The target is a DUF982 domain-containing protein from Cereibacter changlensis: MAESSVGGSMVWSRLDWHTPVFLNLPGAADPEPILAVDEASEFLANRWPAEKTAVYWEAANLCRRCIHGQVGPLEARDALVAAAEEAGIHMAA

The starting design was a 67-residue minibinder: SNFTRAEKREIVEELLEIAQKKYKETKKALEAAIKAGSSKAKIKRLARKLKLYKRAAKNFKQKLKEL

Structure prediction before any mutation:
Amino acid sequence: MAESSVGGSMVWSRLDWHTPVFLNLPGAADPEPILAVDEASEFLANRWPAEKTAVYWEAANLCRRCIHGQVGPLEARDALVAAAEEAGIHMAA
Amino acid sequence: SNFTRAEKREIVEELLEIAQKKYKETKKALEAAIKAGSSKAKIKRLARKLKLYKRAAKNFKQKLKEL
């Protein structure tokens, strides 16, 4: 297991994903990279620019379940992507 | 999937708990980075994250009042 004294959290956390989800916010100059489940939860709370539909709530639920170890981070990532696509803010890589 | 208000409340309560935990962790990391003389870029990133987690906790608390 890699050294823990380094400030980077993505490599060491079960909540991290390797491929960012890039989100386009209205009025932002650059897409925002979301790299982990806790960052996704913050984005859903603070910066969601659309209606909170069933797909939004599924993303929030899978973030919650992932934090509790019930699903993997990739399930939460896929749910965030689905919600972002419905909202029209996902930037495909 | 279709979520009831009770299920939405449970989701938000748990995400609030995480936001509060990340706030505390980030505050400690920021204090340690300042004490260690870490780069200005690292300190700026931690300060930004601290503000975002505090705001997320505030927003989840407000959402609970609405649910």

The site was a mostly helical surface of the target, with D38, E42, A45 and N46 along one stretch and W57, A60, N61, R64, I67 and H68 along another. The binder's first helix lay against the latter stretch through K8, I11, V12, E14, L15 and I18, joined by F3 from the preceding loop. Its second helix met the former through L52, Y53, R55, A56, N59 and F60. All structures and binding outcomes here are computational estimates, and none has been measured.

## Variant 1: L15T/N59W

L15T/N59W made the modelled interaction far weaker than in the starting design. The binder's L15, in the first helix, had rested against target A60 and R64, while its N59, in the second, had hydrogen-bonded to target N46. The variant could not be placed reliably on the target, and either change might have been responsible.

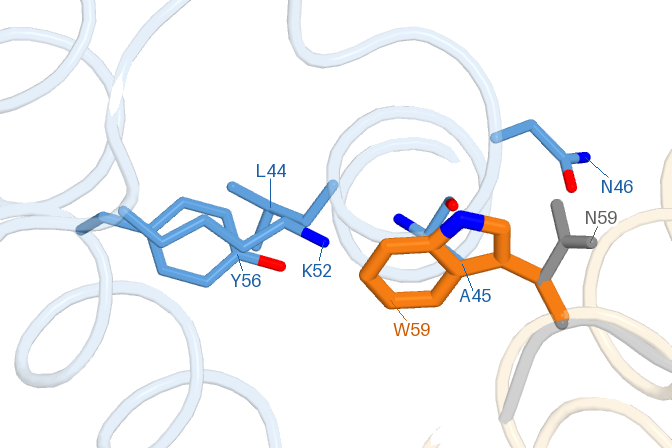
N59W laid onto the earlier pose near target A45, N46 and Y56, with the old side chain gray, the new one orange and target residues blue. Throughout, dashed lines are the polar contacts of just the one model drawn; the discussion ignores those that don't recur across predictions.

## Variant 2: L15T

With L15T alone, predicted affinity again decreased sharply, and no dependable binding arrangement emerged. This change was therefore enough for a large loss, leaving the effect of N59W unknown. Threonine is shorter and more polar than leucine and less suited to a helix, so it probably covered target A60 poorly.

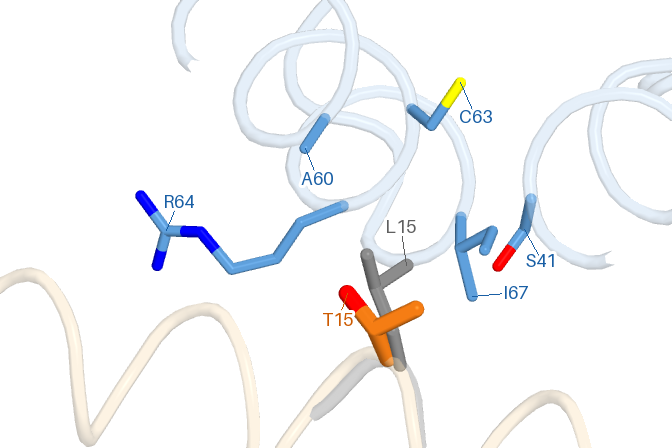
L15T overlaid on the earlier pose beside target A60, C63 and R64.

## Variant 3: I11E/L15Y

I11E/L15Y greatly weakened the modelled interaction. The binder's I11 had nestled among target W57, A60, N61 and R64, one helical turn from binder L15. Glutamate may have brought charge into a nonpolar contact, and tyrosine may have been too bulky, but there was no trustworthy pose in which to check either idea.

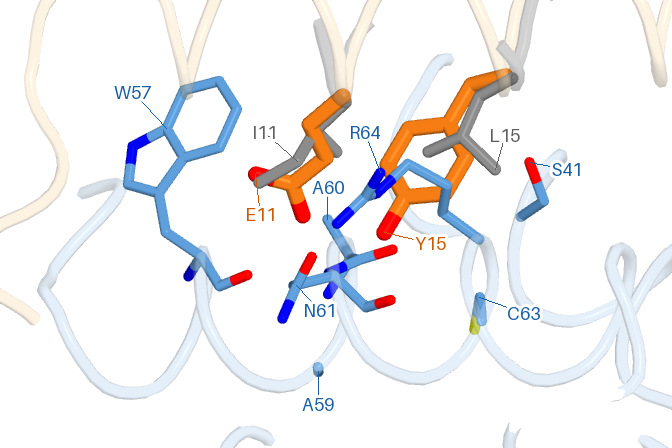
I11E/L15Y superimposed on the earlier pose among target W57, A60, N61 and R64.

## Variant 4: A56L

A56L caused a large decrease in predicted affinity. The alanine, in the binder's second helix, had sat against target E42. The variant's placement was uncertain, but a plausible reading is that a methyl group let the helices approach closely and leucine did not.

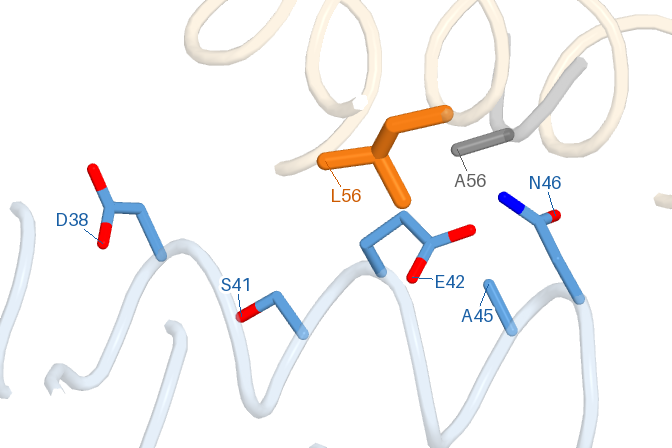
A56L with target S41, E42, A45 and N46.

## Variant 5: K22H

The modelled interaction got weaker with K22H. The lysine, in the binder's first helix, had only grazed target D38, and the histidine variant had no reliable pose, so the contacts did not explain the loss. The starting sequence remained the working design.

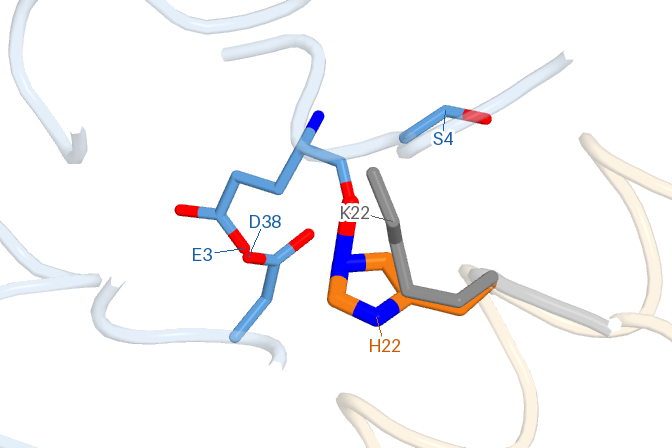
K22H near target E3, S4 and D38.

## Variant 6: L52D

L52D increased predicted affinity and entered the working design. Like the leucine, the aspartate in the second helix lay against target E42, and the position gained a backbone hydrogen bond to target N46. Elsewhere, binder E10 formed a salt bridge with target R64, and binder R55 was no longer close to the similarly charged target R47. These gains apparently outweighed the cost of placing a negative charge beside target E42.

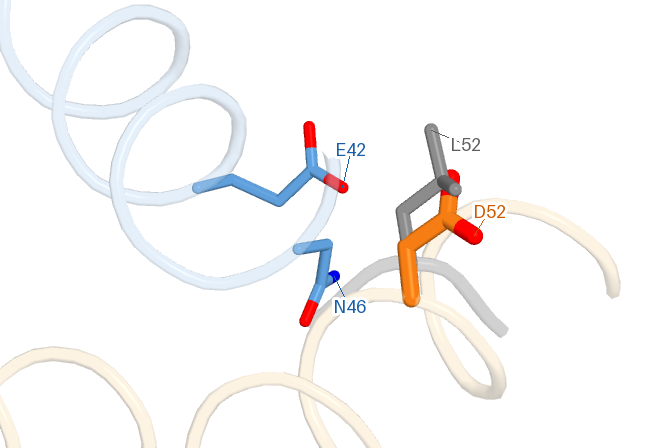
L52D beside target E42 and N46.

## Variant 7: F3H/E14D

Predicted affinity decreased with F3H/E14D. In the binder's loop, histidine still touched target W57 and N61 but exchanged packing against target E58 for a hydrogen bond. The shorter acid at binder position 14 kept the salt bridge to target R64 and lost the hydrogen bond to target H68. The salt bridge from binder E10 also disappeared. Either change could have contributed, and neither was kept.

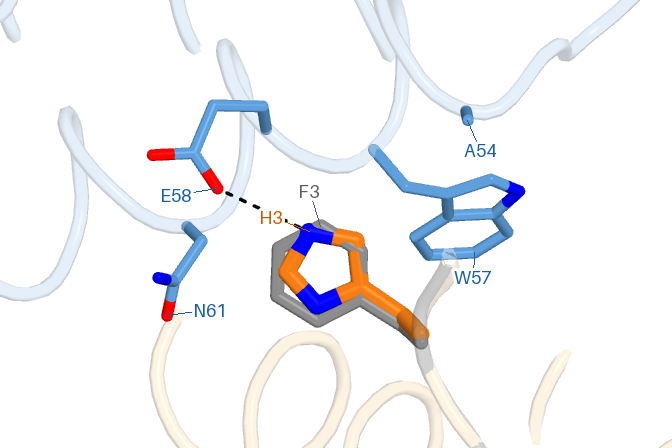
F3H with target W57, E58 and N61.

## Variant 8: I11Q/E14W/R55S/A56Y

I11Q/E14W/R55S/A56Y left the modelled interaction far weaker, with no credible pose. The changes made binder position 11 polar, removed the acid paired with target R64, and replaced two residues that had contacted target N46. Given the A56L result, a bulky tyrosine at binder position 56 was a likely contributor, although the four effects could not be separated.

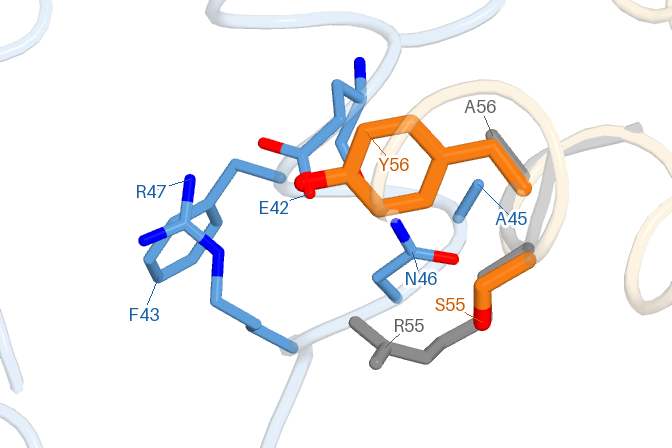
R55S/A56Y laid onto the earlier pose near target E42, N46 and R47.

## Variant 9: I18A/R55E

I18A/R55E produced a large increase in predicted affinity, and both changes were carried forward. Binder position 18 still touched target I67, and binder position 55 still touched target N46, so the contacts offered little explanation. Alanine may have allowed a closer fit, or removing arginine may have suited the region around target R47. Neither change was tested alone.

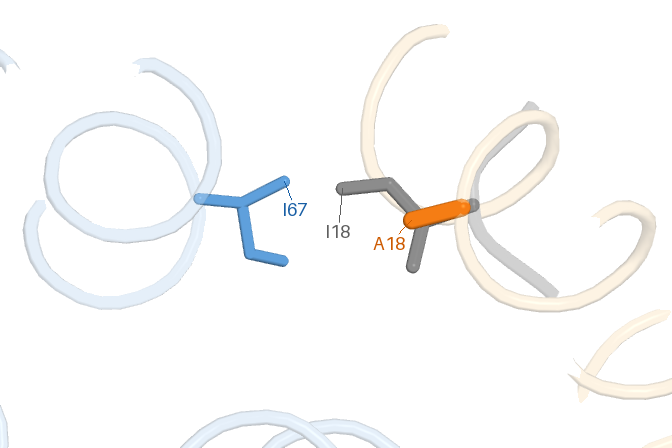
I18A next to target I67.

## Variant 10: F60W/K63M

With F60W/K63M the modelled interaction got stronger, and the pair joined the working design. In the second helix, tryptophan kept phenylalanine's contact with target A45 and also reached target L44. Methionine preserved the contact with target W57 and packed against target K52, where the binder's lysine had brought two positive charges together. Broader packing, relief of repulsion or both could account for the gain.

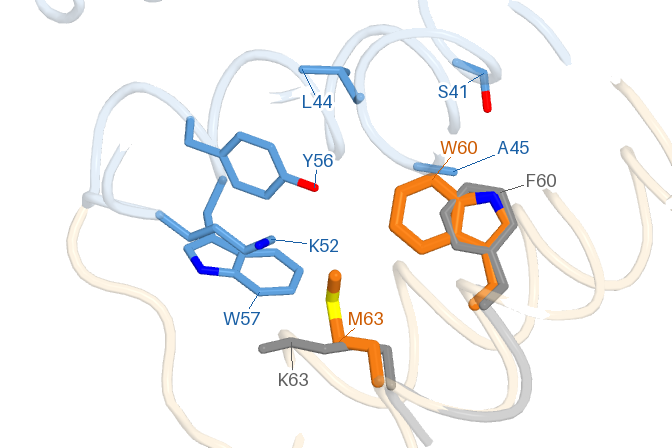
F60W/K63M among target L44, A45, K52 and W57.

## Variant 11: D52N/Q62E

D52N/Q62E left predicted affinity essentially unchanged and was not adopted. Asparagine removed the like-charge pairing with target E42 while retaining the packing there and the backbone hydrogen bond to target N46. Binder position 62 had no persistent target contact before or after. Charge at binder position 52 thus seemed to matter little between these two small polar residues.

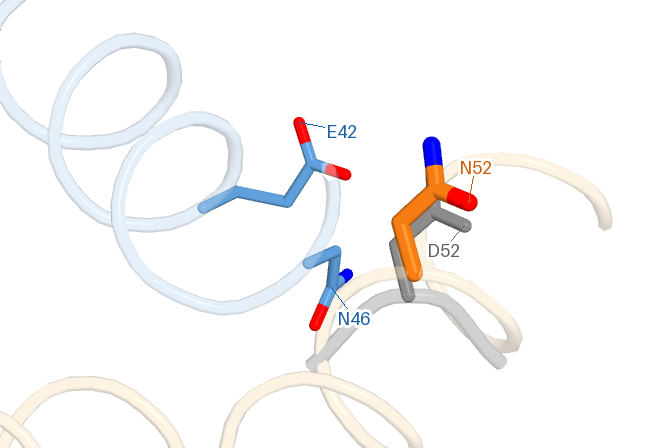
D52N alongside target E42 and N46.

## Variant 12: E14D/D52N/Y53S/W60F

E14D/D52N/Y53S/W60F strengthened the modelled interaction and became the working design. Locally, it mostly gave up contacts. Binder D14 kept the salt bridge to target R64 without the hydrogen bond to H68, binder N52 no longer leaned on target E42, and binder F60 no longer reached target L44. Binder S53 lost tyrosine's hydrogen bond to target D38 and only brushed target E42.

Binder K22, however, gained packing and a salt bridge with target E42. Removing a nearby acid and a large ring may have favored that pairing, though no single change could be credited. Because tryptophan proved dispensable here, K63M may have supplied the gain in variant 10.

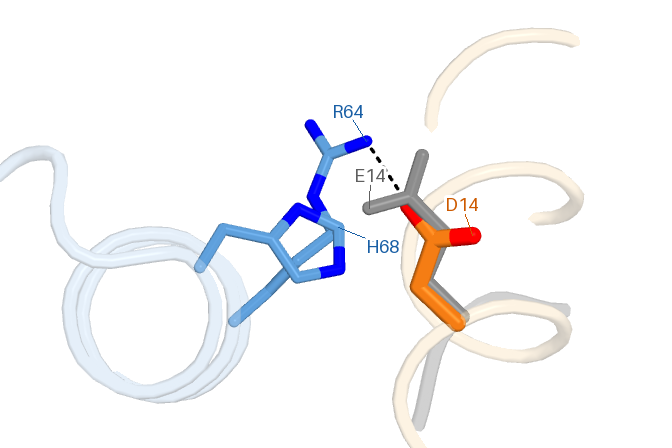
E14D with target R64 and H68.

## Variant 13: K22L/S53T

Predicted affinity held steady with K22L/S53T, so the working design stayed as it was. Leucine gave up salt bridges to target D38 and E42 but packed against target V11, W12 and D38, while threonine hydrogen-bonded to target E42. Binder A18, K21 and E25 also gained contacts with target W12. The new interactions appeared to compensate for the lost charge pairs.

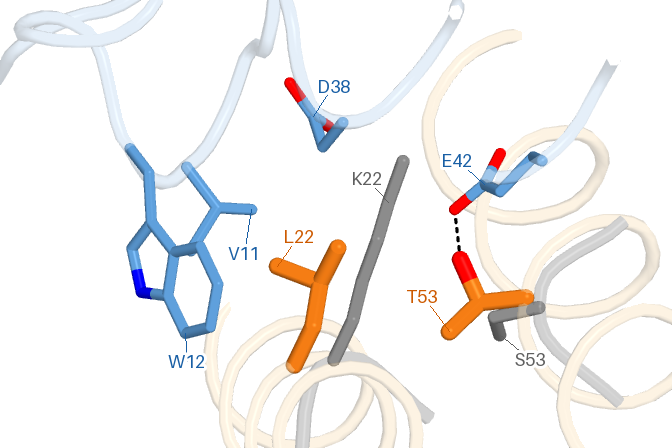
K22L/S53T near target V11, W12, D38 and E42.

## Variant 14: D14E/E31K/R45K/K54F

D14E/E31K/R45K/K54F made no appreciable difference to the modelled interaction and was set aside. Glutamate at binder position 14 restored the hydrogen bond to target H68, while binder E55 lost contact with target N46. The other three positions had no lasting target contacts in either form. Both acids seemed acceptable at position 14, which made F3H the likelier cause of the loss in variant 7.

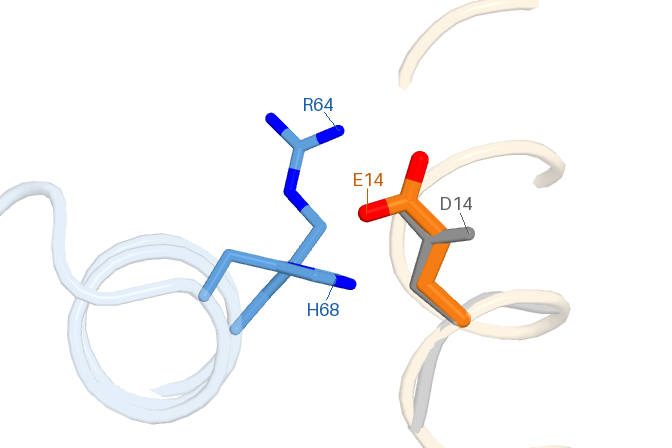
D14E beside target R64 and H68.

## Variant 15: K49F/E55T

After K49F/E55T, predicted affinity was about the same, and neither change was retained. Phenylalanine in the second helix just skimmed target E39, where lysine had made no steady contact. Threonine lay against target N46 as glutamate had, suggesting that binder position 55 did not need a negative charge.

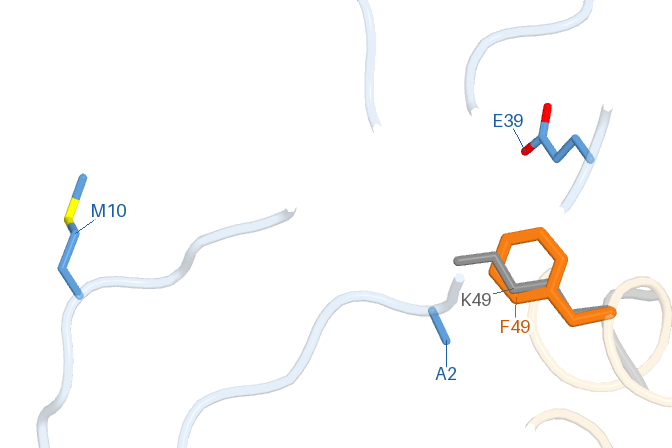
K49F near target A2, M10 and E39.

## Variant 16: K49I/A56L

The modelled interaction became far weaker with K49I/A56L. Binder position 49 still made no consistent contact. Binder L56 touched target E42 but lost alanine's backbone hydrogen bond to target N46. In the other helix, binder L15 lost contact with target A60 and C63, and binder K22 stopped packing against target D38. Together with variant 4, this suggested that leucine acted as a wedge, disturbing the seating of both helices.

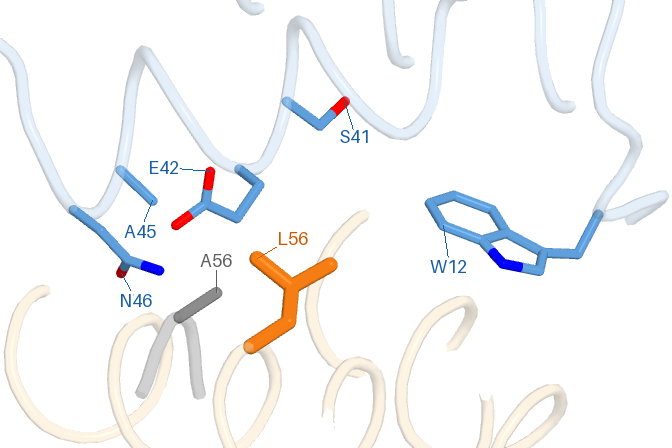
A56L among target S41, E42, A45 and N46.

## Variant 17: E10R

E10R had little effect on predicted affinity and was not kept. The glutamate, in the binder's first helix, had been in only marginal contact with target R64. Arginine put a like charge nearby at no clear cost, perhaps because flexible, water-exposed side chains can tolerate such proximity.

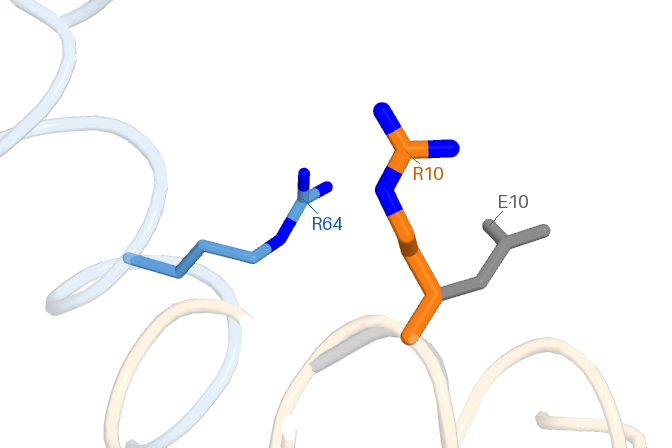
E10R next to target R64.

## The final design

The best design overall was variant 12, with a modelled interaction far stronger than at the start. It carried E14D/I18A/L52N/Y53S/R55E/K63M: SNFTRAEKREIVEDLLEAAQKKYKETKKALEAAIKAGSSKAKIKRLARKLKNSKEAAKNFKQMLKEL

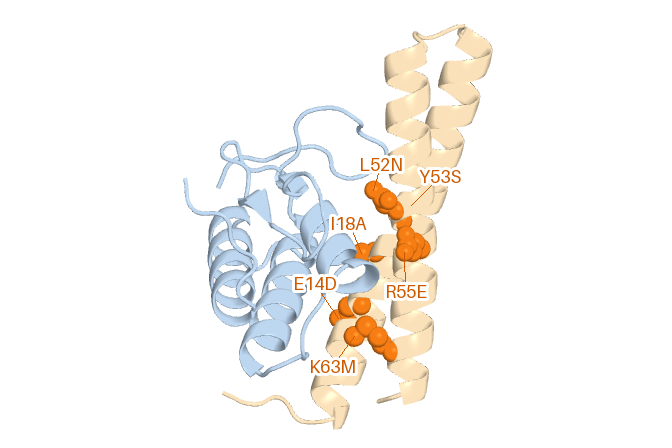
The whole final complex, with the target pale blue, the binder pale orange and side chains that differ from the start as orange spheres.

On the binder's first helix and adjoining loop, the predictions favor nonpolar F3, I11 and L15 over the target surface around W57 and A60, and either acid at position 14 to pair with target R64. Alanine at binder position 18, facing target I67, is favored together with replacement of the binder's R55, though their separate contributions are unknown. Binder position 22 can use lysine to pair with target D38 and E42, or leucine to pack near target W12 when accompanied by binder T53.

On the second helix, the predictions favor a small polar residue at 52, glutamate or threonine at 55 and, most clearly, alanine at 56, all gathered around target N46 alongside binder N59. An aromatic residue at binder position 60 covers target A45, and uncharged methionine at 63 appears to suit target K52 and W57. The clearest things to avoid are added bulk at binder position 56 and a short polar residue at 15. Tyrosine at 15, polar residues at 11 and histidine at 3 are also suspect, although they were tried only in combinations, while histidine at 22 decreased predicted affinity on its own.